# Side-chain swaps in a nanobody against a RelE/ParE toxin

A tyrosine on a helix, one turn from an aspartate, was the landmark of this site, which mixed hydrophobic and charged side chains. The target was a type II toxin-antitoxin system RelE/ParE family toxin from Mucilaginibacter sp., and the binder was a nanobody. None of these binders was made or assayed, so every structure and outcome is a prediction.

Target sequence: MAGRVILSAKAYADIDRIVEFNNNRNKSDIYSKKFIKSLYQQLKILENHKTVGIKIVEENIYVFIWDQYYIFYNLTGHDNVEISSIYHQKENVSR

Starting nanobody: DVQLQASGGGSVQAGGSLRLSCVASQNIDDFYKMGWYRQVPGSQRERVALIYEEITGAAGSVEGRFTISRDNAKNSIYLQMNNLKPEDSAVYYCRARSTGDYWGQGTQVTVSS

The two are predicted to dock like this:
Amino acid sequence: MAGRVILSAKAYADIDRIVEFNNNRNKSDIYSKKFIKSLYQQLKILENHKTVGIKIVEENIYVFIWDQYYIFYNLTGHDNVEISSIYHQKENVSR
Amino acid sequence: DVQLQASGGGSVQAGGSLRLSCVASQNIDDFYKMGWYRQVPGSQRERVALIYEEITGAAGSVEGRFTISRDNAKNSIYLQMNNLKPEDSAVYYCRARSTGDYWGQGTQVTVSS
């Protein structure tokens, strides 16, 4: 059984932030639904190709870039992929 | 108006299993997010598991023990709860989001030692 993709508490909060921002700006959830479906496709890529991201050696973390988003993740036991955070490229990344 | 009906709670000994159900009064494709939350008296509601369309995940405290799923044909989501612990005792609420925010009435889960 292959390892799984696990979203951290922060990753869920980041998804909520992006979704709520888009819903409020657009007065609609159409873009948010598209974002979520596209994100799901990226998570399937990471599940099948765990080292496709760029490794930041000093922090032992990977960055996967898709569209205008960064997905930060690490590899944990049993070949699991843990998503630590998700940011839009224009967001201020403080870590 | 959207109604969410939660069921499946009950009393179980530690190590046991329960399956919670939440039935929506409309097509659940209308919601971009659904999920399960829990609350003990005197605390804030705590996120347990979420489903965004096809993306699922569970909180770290229940990771590997609880699984969320959905059945669009039955307008339902489920929470399969395995290897239950006394600290899982709470009222469990389902939630659905669109531009609106909808909560079910809750179902009690009690896990004894």

Numbering runs sequentially along each chain, with no antibody scheme. Each mutant was built on and compared with the parent, meaning the best design up to that point.

## Y52R

This swap replaced Tyr52 in the binder's CDR2 with arginine. The starting design had no reliable pose, so the tyrosine had no assignable contacts. In simulations of the complex, Y52R was predicted to bind less favorably than the parent, and it was dropped. It had no reliable pose either, leaving the loss structurally unexplained.

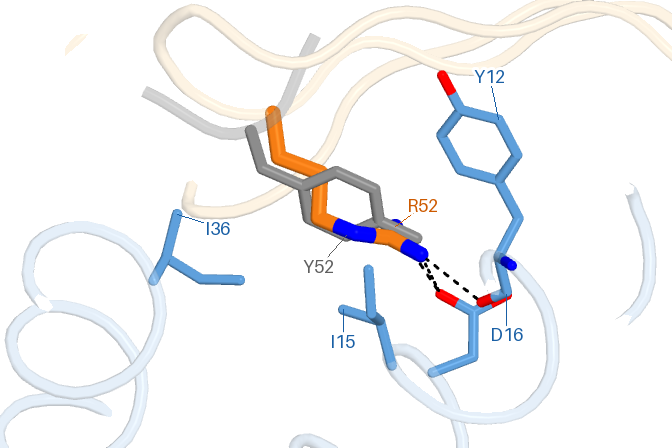
Y52R near target Tyr12, Ile15, Asp16 and Ile36, with the old side chain gray, the new one orange and target residues blue. Throughout, dashed lines are the polar contacts of just the one model drawn; some don't hold up in repeat predictions, and the text doesn't count them.

## I55L

Ile55, also in CDR2, likewise had no assignable contacts. The computed verdict on I55L was improved binding, and it became the parent. A defined pose emerged, with Leu55 against target Ile36, Leu39 and Tyr40. Leucine branches one carbon farther from the backbone than isoleucine, which may have fitted this hydrophobic patch better.

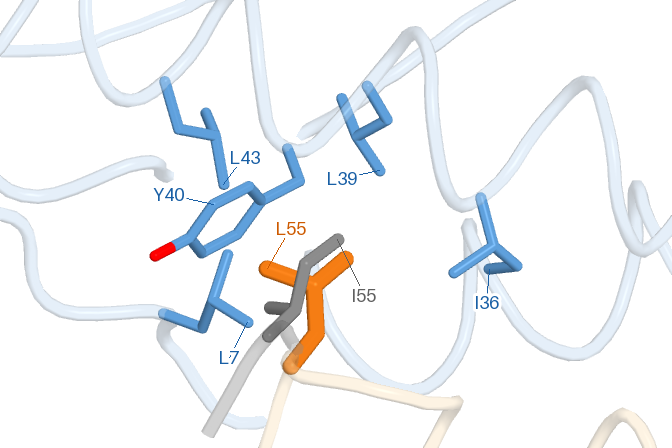
I55L beside target Ile36, Leu39, Tyr40 and Leu43.

## T99N

Thr99 in CDR3 only grazed target Asn23, Lys27, Ser28 and Asp29. The predicted effect of T99N was that binding got neither stronger nor weaker, so the parent stayed. Asn99 hydrogen-bonded with target Asp29, and binder Tyr52 gained contact with target Tyr12. However, binder Arg97 and Ser98 lost their hydrogen bonds to target Asn24 and Asn23, respectively, so gains and losses probably cancelled.

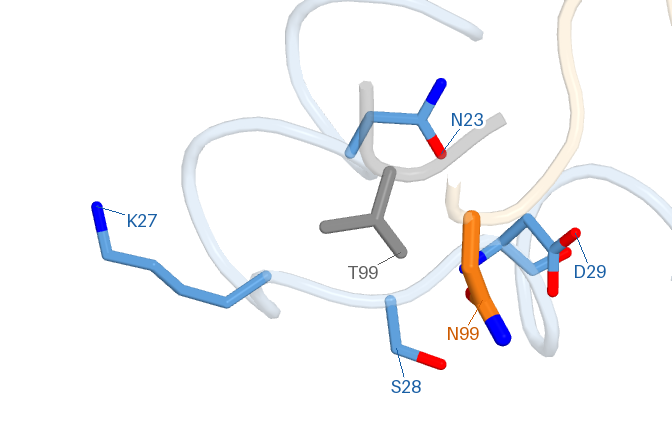
T99N beside target Asn23, Lys27, Ser28 and Asp29.

## R97F

Arg97 in CDR3 lay against target Glu20, formed a salt bridge with it and hydrogen-bonded to target Asn24. In the modelled complex, R97F was predicted to bind less favorably than the parent, and it was discarded. No dependable pose remained. Phenylalanine offers neither charge nor a side-chain hydrogen-bond donor, so it presumably suited this polar spot poorly.

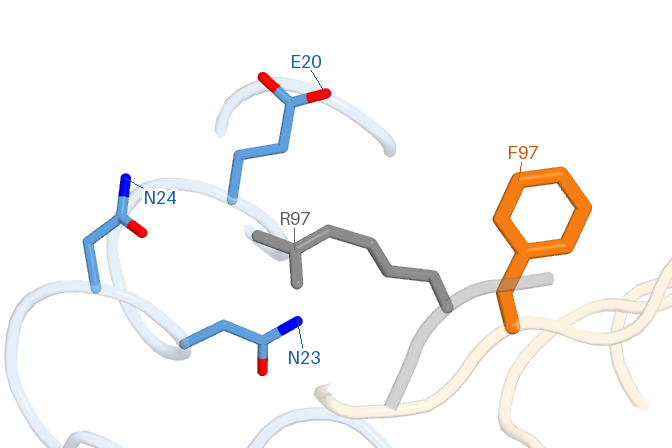
R97F beside target Glu20, Asn23 and Asn24.

## L55E/S98G

Binder Leu55 rested on target Ile36, Leu39 and Tyr40, while Ser98 in CDR3 made a backbone hydrogen bond to target Asn23. The predicted verdict on L55E/S98G was reduced binding, and neither swap was kept. The pose became uncertain. Burying a carboxylate is costly and glycine can loosen a loop, but either swap could have been responsible.

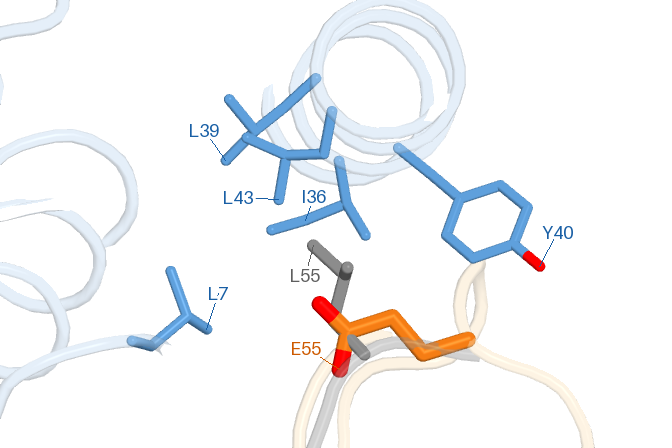
L55E near target Ile36, Leu39 and Tyr40, with the mutant laid onto the parent's pose.

## K33R

The binder's Lys33, in CDR1, formed salt bridges with target Asp16 and Glu20. The expected effect of K33R was weaker binding, so lysine stayed. The mutant could not be placed reliably despite keeping its charge. Arginine's longer side chain and flat guanidinium group may have fitted these carboxylates less well.

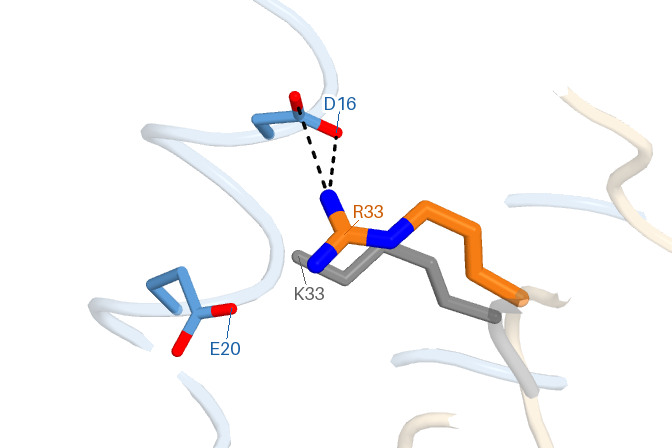
K33R beside target Asp16 and Glu20.

## G57F

Gly57 in CDR2 hydrogen-bonded to target Tyr12 through its backbone. In simulations, G57F was predicted to bind about as favorably as the parent, and it was not adopted. Phe57 lay against target Leu7 and Tyr12. Binder Tyr32 gained target Ile36 but left Asn23 and Ser32, and binder Lys33 lost its salt bridge to target Glu20. The added packing was apparently offset in CDR1.

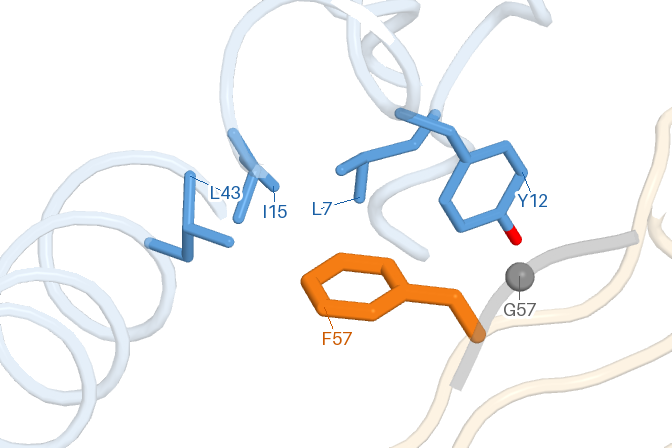
G57F beside target Leu7, Tyr12, Ile15 and Leu43.

## Y32W/E53Y

Tyr32 in CDR1 touched target Val19, Asn23, Asp29, Ser32 and Lys33, and hydrogen-bonded to Glu20 and Asn23. Glu53 in CDR2 merely brushed target Lys33, Ile36 and Lys37. The computed verdict on Y32W/E53Y was improved binding, and both swaps joined I55L in the parent.

Trp32 sat on target Asp16, Val19 and Glu20, Tyr53 covered target Lys33 and Ile36, and binder Tyr52 gained target Tyr12. The salt bridges from binder Lys33 to target Glu20 and from framework Arg47 to target Asp16 disappeared, as did the contact between binder Leu55 and target Leu39. Broad aromatic packing plausibly outweighed those losses, though the gain belonged to the pair.

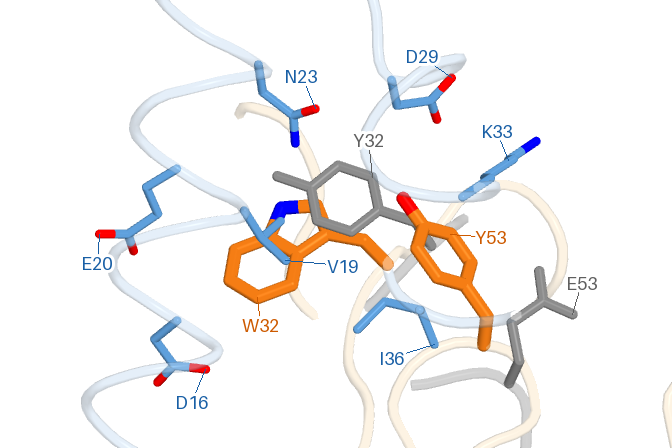
Y32W/E53Y among target Asp16, Val19, Glu20, Lys33 and Ile36.

## W32M/Y53L

Here binder Trp32, on target Asp16, Val19 and Glu20, became methionine, and binder Tyr53, on target Lys33 and Ile36, became leucine. The predicted effect was much weaker binding, and the mutant was dropped. It had no well-defined pose. Both replacements were hydrophobic, suggesting that ring size or shape mattered at one or both positions.

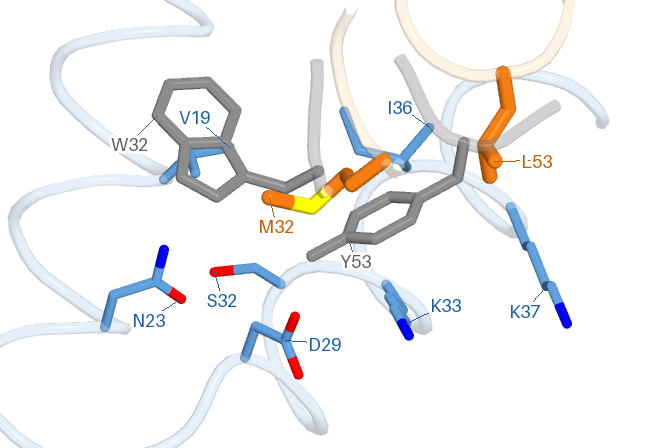
W32M/Y53L among target Val19, Asn23, Ser32, Lys33 and Ile36.

## Y52A

In this parent, binder Tyr52 contacted target Tyr12, Ile15 and Ile36 and hydrogen-bonded to Asp16. In the simulated complex, Y52A was predicted to bind far less favorably, and it was set aside. No convincing pose was found. Alanine removed both ring and hydroxyl, probably leaving a gap and depriving target Asp16 of a partner.

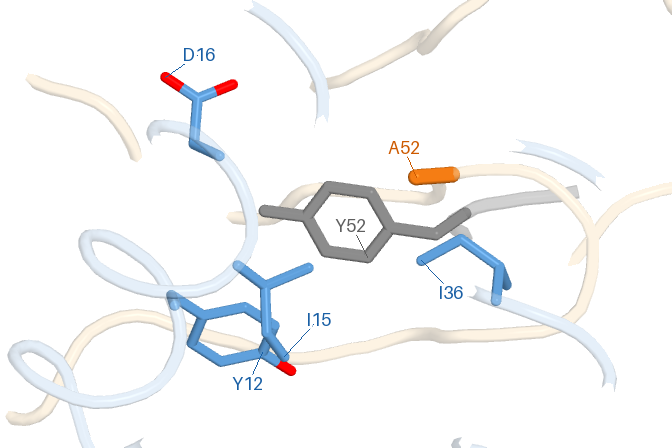
Y52A beside target Tyr12, Ile15, Asp16 and Ile36.

## D29L/Y52K

The binder's Asp29, in CDR1, only skimmed target Lys33, while its Tyr52 held the contacts just described. The modelled verdict on D29L/Y52K was sharply reduced binding, so the parent stood. The pose was again unresolved. Losing the tyrosine was the likelier cause, given Y52A, but D29L was never tried alone.

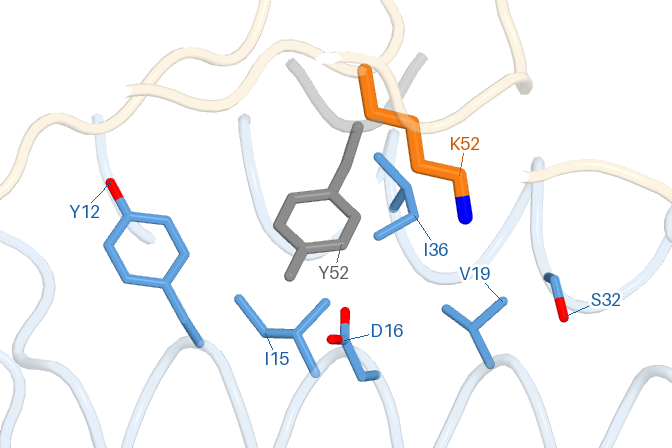
Y52K near target Tyr12, Ile15, Asp16 and Ile36, with the mutant laid onto the parent's pose.

## W32S

This swap put serine in place of binder Trp32, which covered target Asp16, Val19 and Glu20. The expected effect was much weaker binding, and tryptophan was retained. The mutant lacked a stable placement. Serine was probably too small to cover target Val19 and the methylene groups of its acidic neighbors.

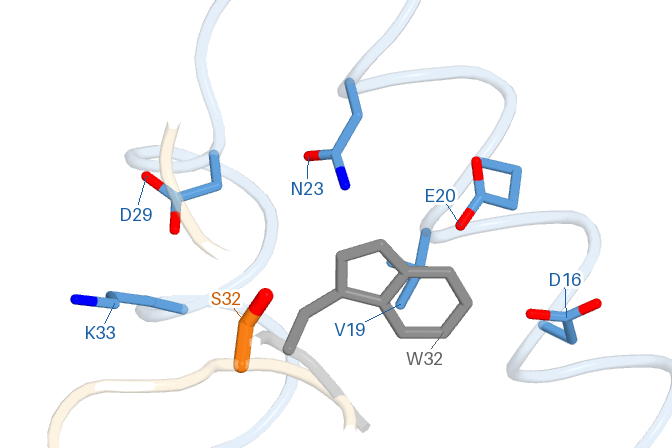
W32S beside target Asp16, Val19 and Glu20.

## T56M

Thr56 in CDR2 had no persistent contact with the target. In simulations, T56M was predicted to bind far more favorably, and it became the new parent. The pose shifted, and Met56 settled on target Ile36, Leu39 and Tyr40. Binder Tyr53 gained a hydrogen bond to target Asn23 and packing against Asp29 and Ser32, while binder Leu55 left target Leu43. Methionine's long, flexible side chain probably reached hydrophobic surface that threonine could not, and the reseating may have added to the gain.

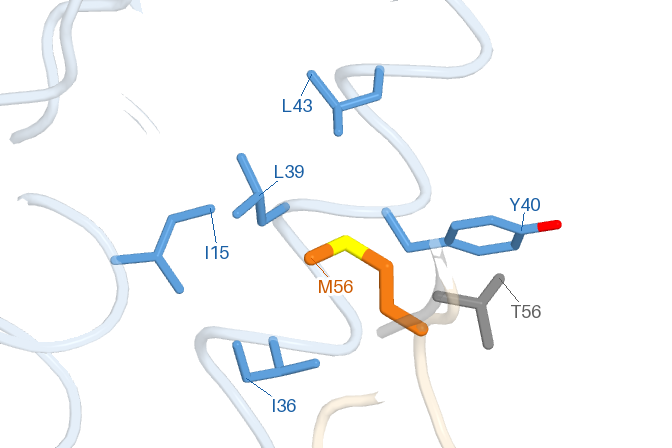
T56M beside target Ile36, Leu39 and Tyr40, with the old binder laid onto the new pose.

## A59V

Ala59 in CDR2 made only glancing contact with target Tyr12. The computed verdict on A59V was greatly reduced binding, so alanine stayed. Val59 still only grazed that residue, and binder Tyr52 gained a hydrogen bond to its backbone. Binder Leu55 lost target Lys33, and binder Ala58 lost target Tyr12. The branched side chain may have nudged the loop, though such small changes hardly explained so large a drop.

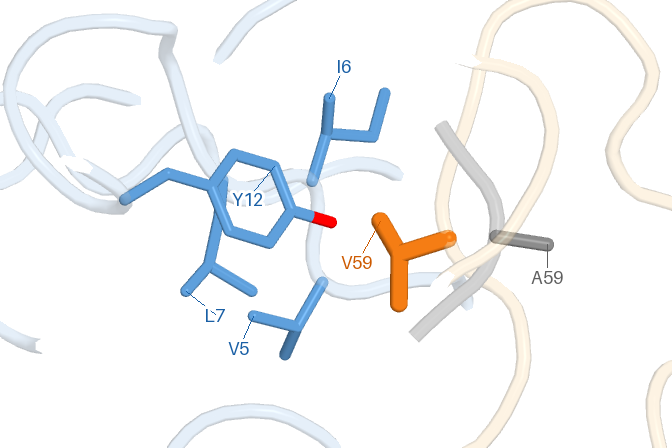
A59V near target Val5, Ile6, Leu7 and Tyr12.

## I28L

Ile28 in CDR1 had no lasting contact with the target. The predicted effect of I28L was much weaker binding, and it was not kept. Leu28 made no lasting contact either, yet binder Leu55 and Ala58 again lost target Lys33 and Tyr12, respectively. Ile28 may have supported the loop's shape, but the contacts did not establish a cause.

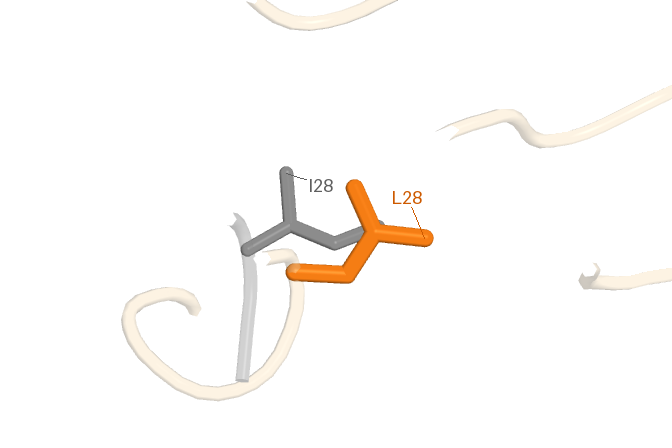
I28L, with the old binder laid onto the new pose and no target residue close enough to draw.

## Y52E

Binder Tyr52 now lay against target Ile15 and Ile36 and still hydrogen-bonded to Asp16. In the modelled complex, Y52E was predicted to bind far less favorably, and it was discarded. No trustworthy pose remained. Glutamate may have repelled target Asp16, but arginine and alanine had also been predicted to weaken binding, which pointed to the missing tyrosine as the common problem.

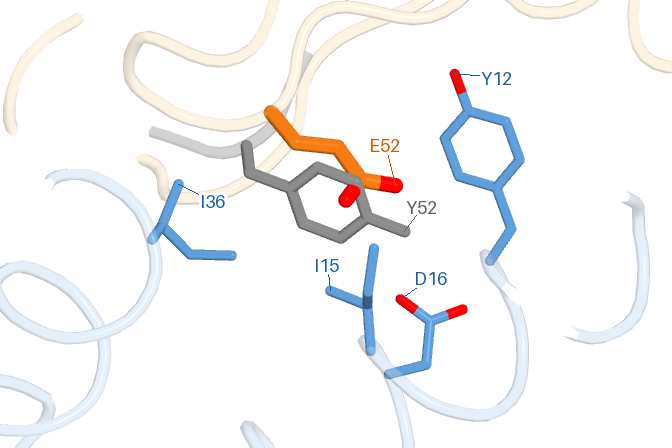
Y52E beside target Tyr12, Ile15, Asp16 and Ile36.

## W32Y

This swap returned binder Trp32, still on target Asp16, Val19 and Glu20, to the original tyrosine. The predicted verdict was greatly reduced binding, leaving the parent unchanged. The mutant could not be placed with confidence. Tyrosine had supported a pose in an earlier parent, so the preference for the larger indole may have depended on having Tyr53 and Met56 in the binder.

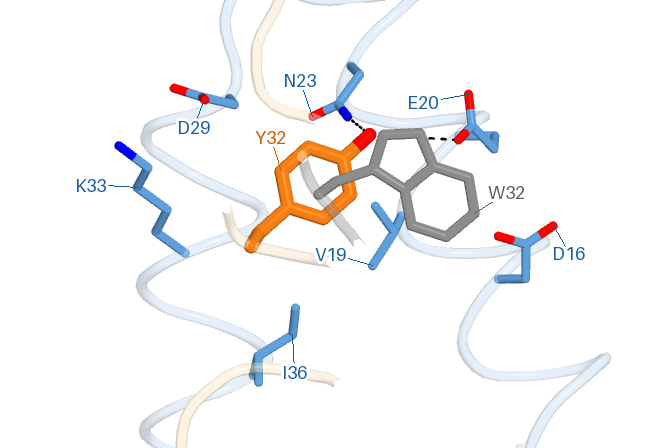
W32Y beside target Asp16, Val19, Glu20 and Asn23.

## The resulting design and what this target wants

The best design carried Y32W/E53Y/I55L/T56M. It was predicted to bind far better than the start, with a confidently modelled interface.

Final nanobody: DVQLQASGGGSVQAGGSLRLSCVASQNIDDFWKMGWYRQVPGSQRERVALIYYELMGAAGSVEGRFTISRDNAKNSIYLQMNNLKPEDSAVYYCRARSTGDYWGQGTQVTVSS

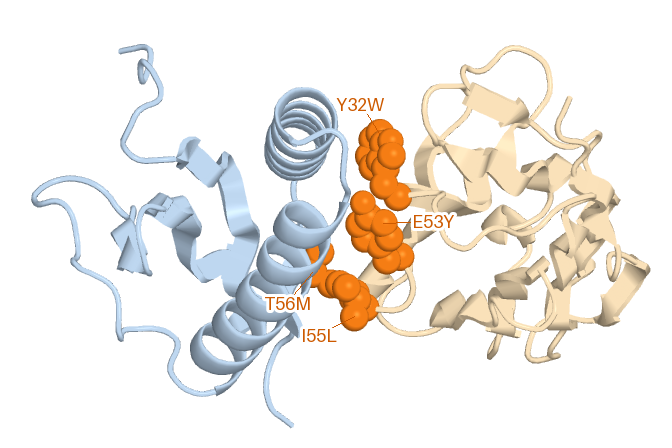
The whole final complex, with the target pale blue, the binder pale orange and side chains that differ from the start as orange spheres.

The predictions favored hydrophobic coverage of the target's helical face, largely from CDR2. Binder Met56 covered target Ile36, Leu39 and Tyr40, with Leu55 alongside on target Lys33 and Ile36. Binder Arg47, Leu50 and Ala58 lay against target Tyr12.

They also favored aromatics where polar and nonpolar surface met. Binder position 32 preferred tryptophan over target Asp16, Val19 and Glu20. Position 52 preferred tyrosine, which could both pack on target Ile15 and Ile36 and hydrogen-bond to Asp16. Binder Tyr53 similarly combined packing with a hydrogen bond to target Asn23, though it was never varied alone. The target's acids were matched by positive charges, with binder Lys33 on Asp16 and Arg97 on Glu20.

The predictions argued against shrinking Trp32, putting a small or charged residue at 52, or trading Arg97 for a hydrophobic ring. New contacts at binder positions 57 and 99 brought no net gain, and even the conservative-looking K33R, A59V and I28L were predicted to weaken binding.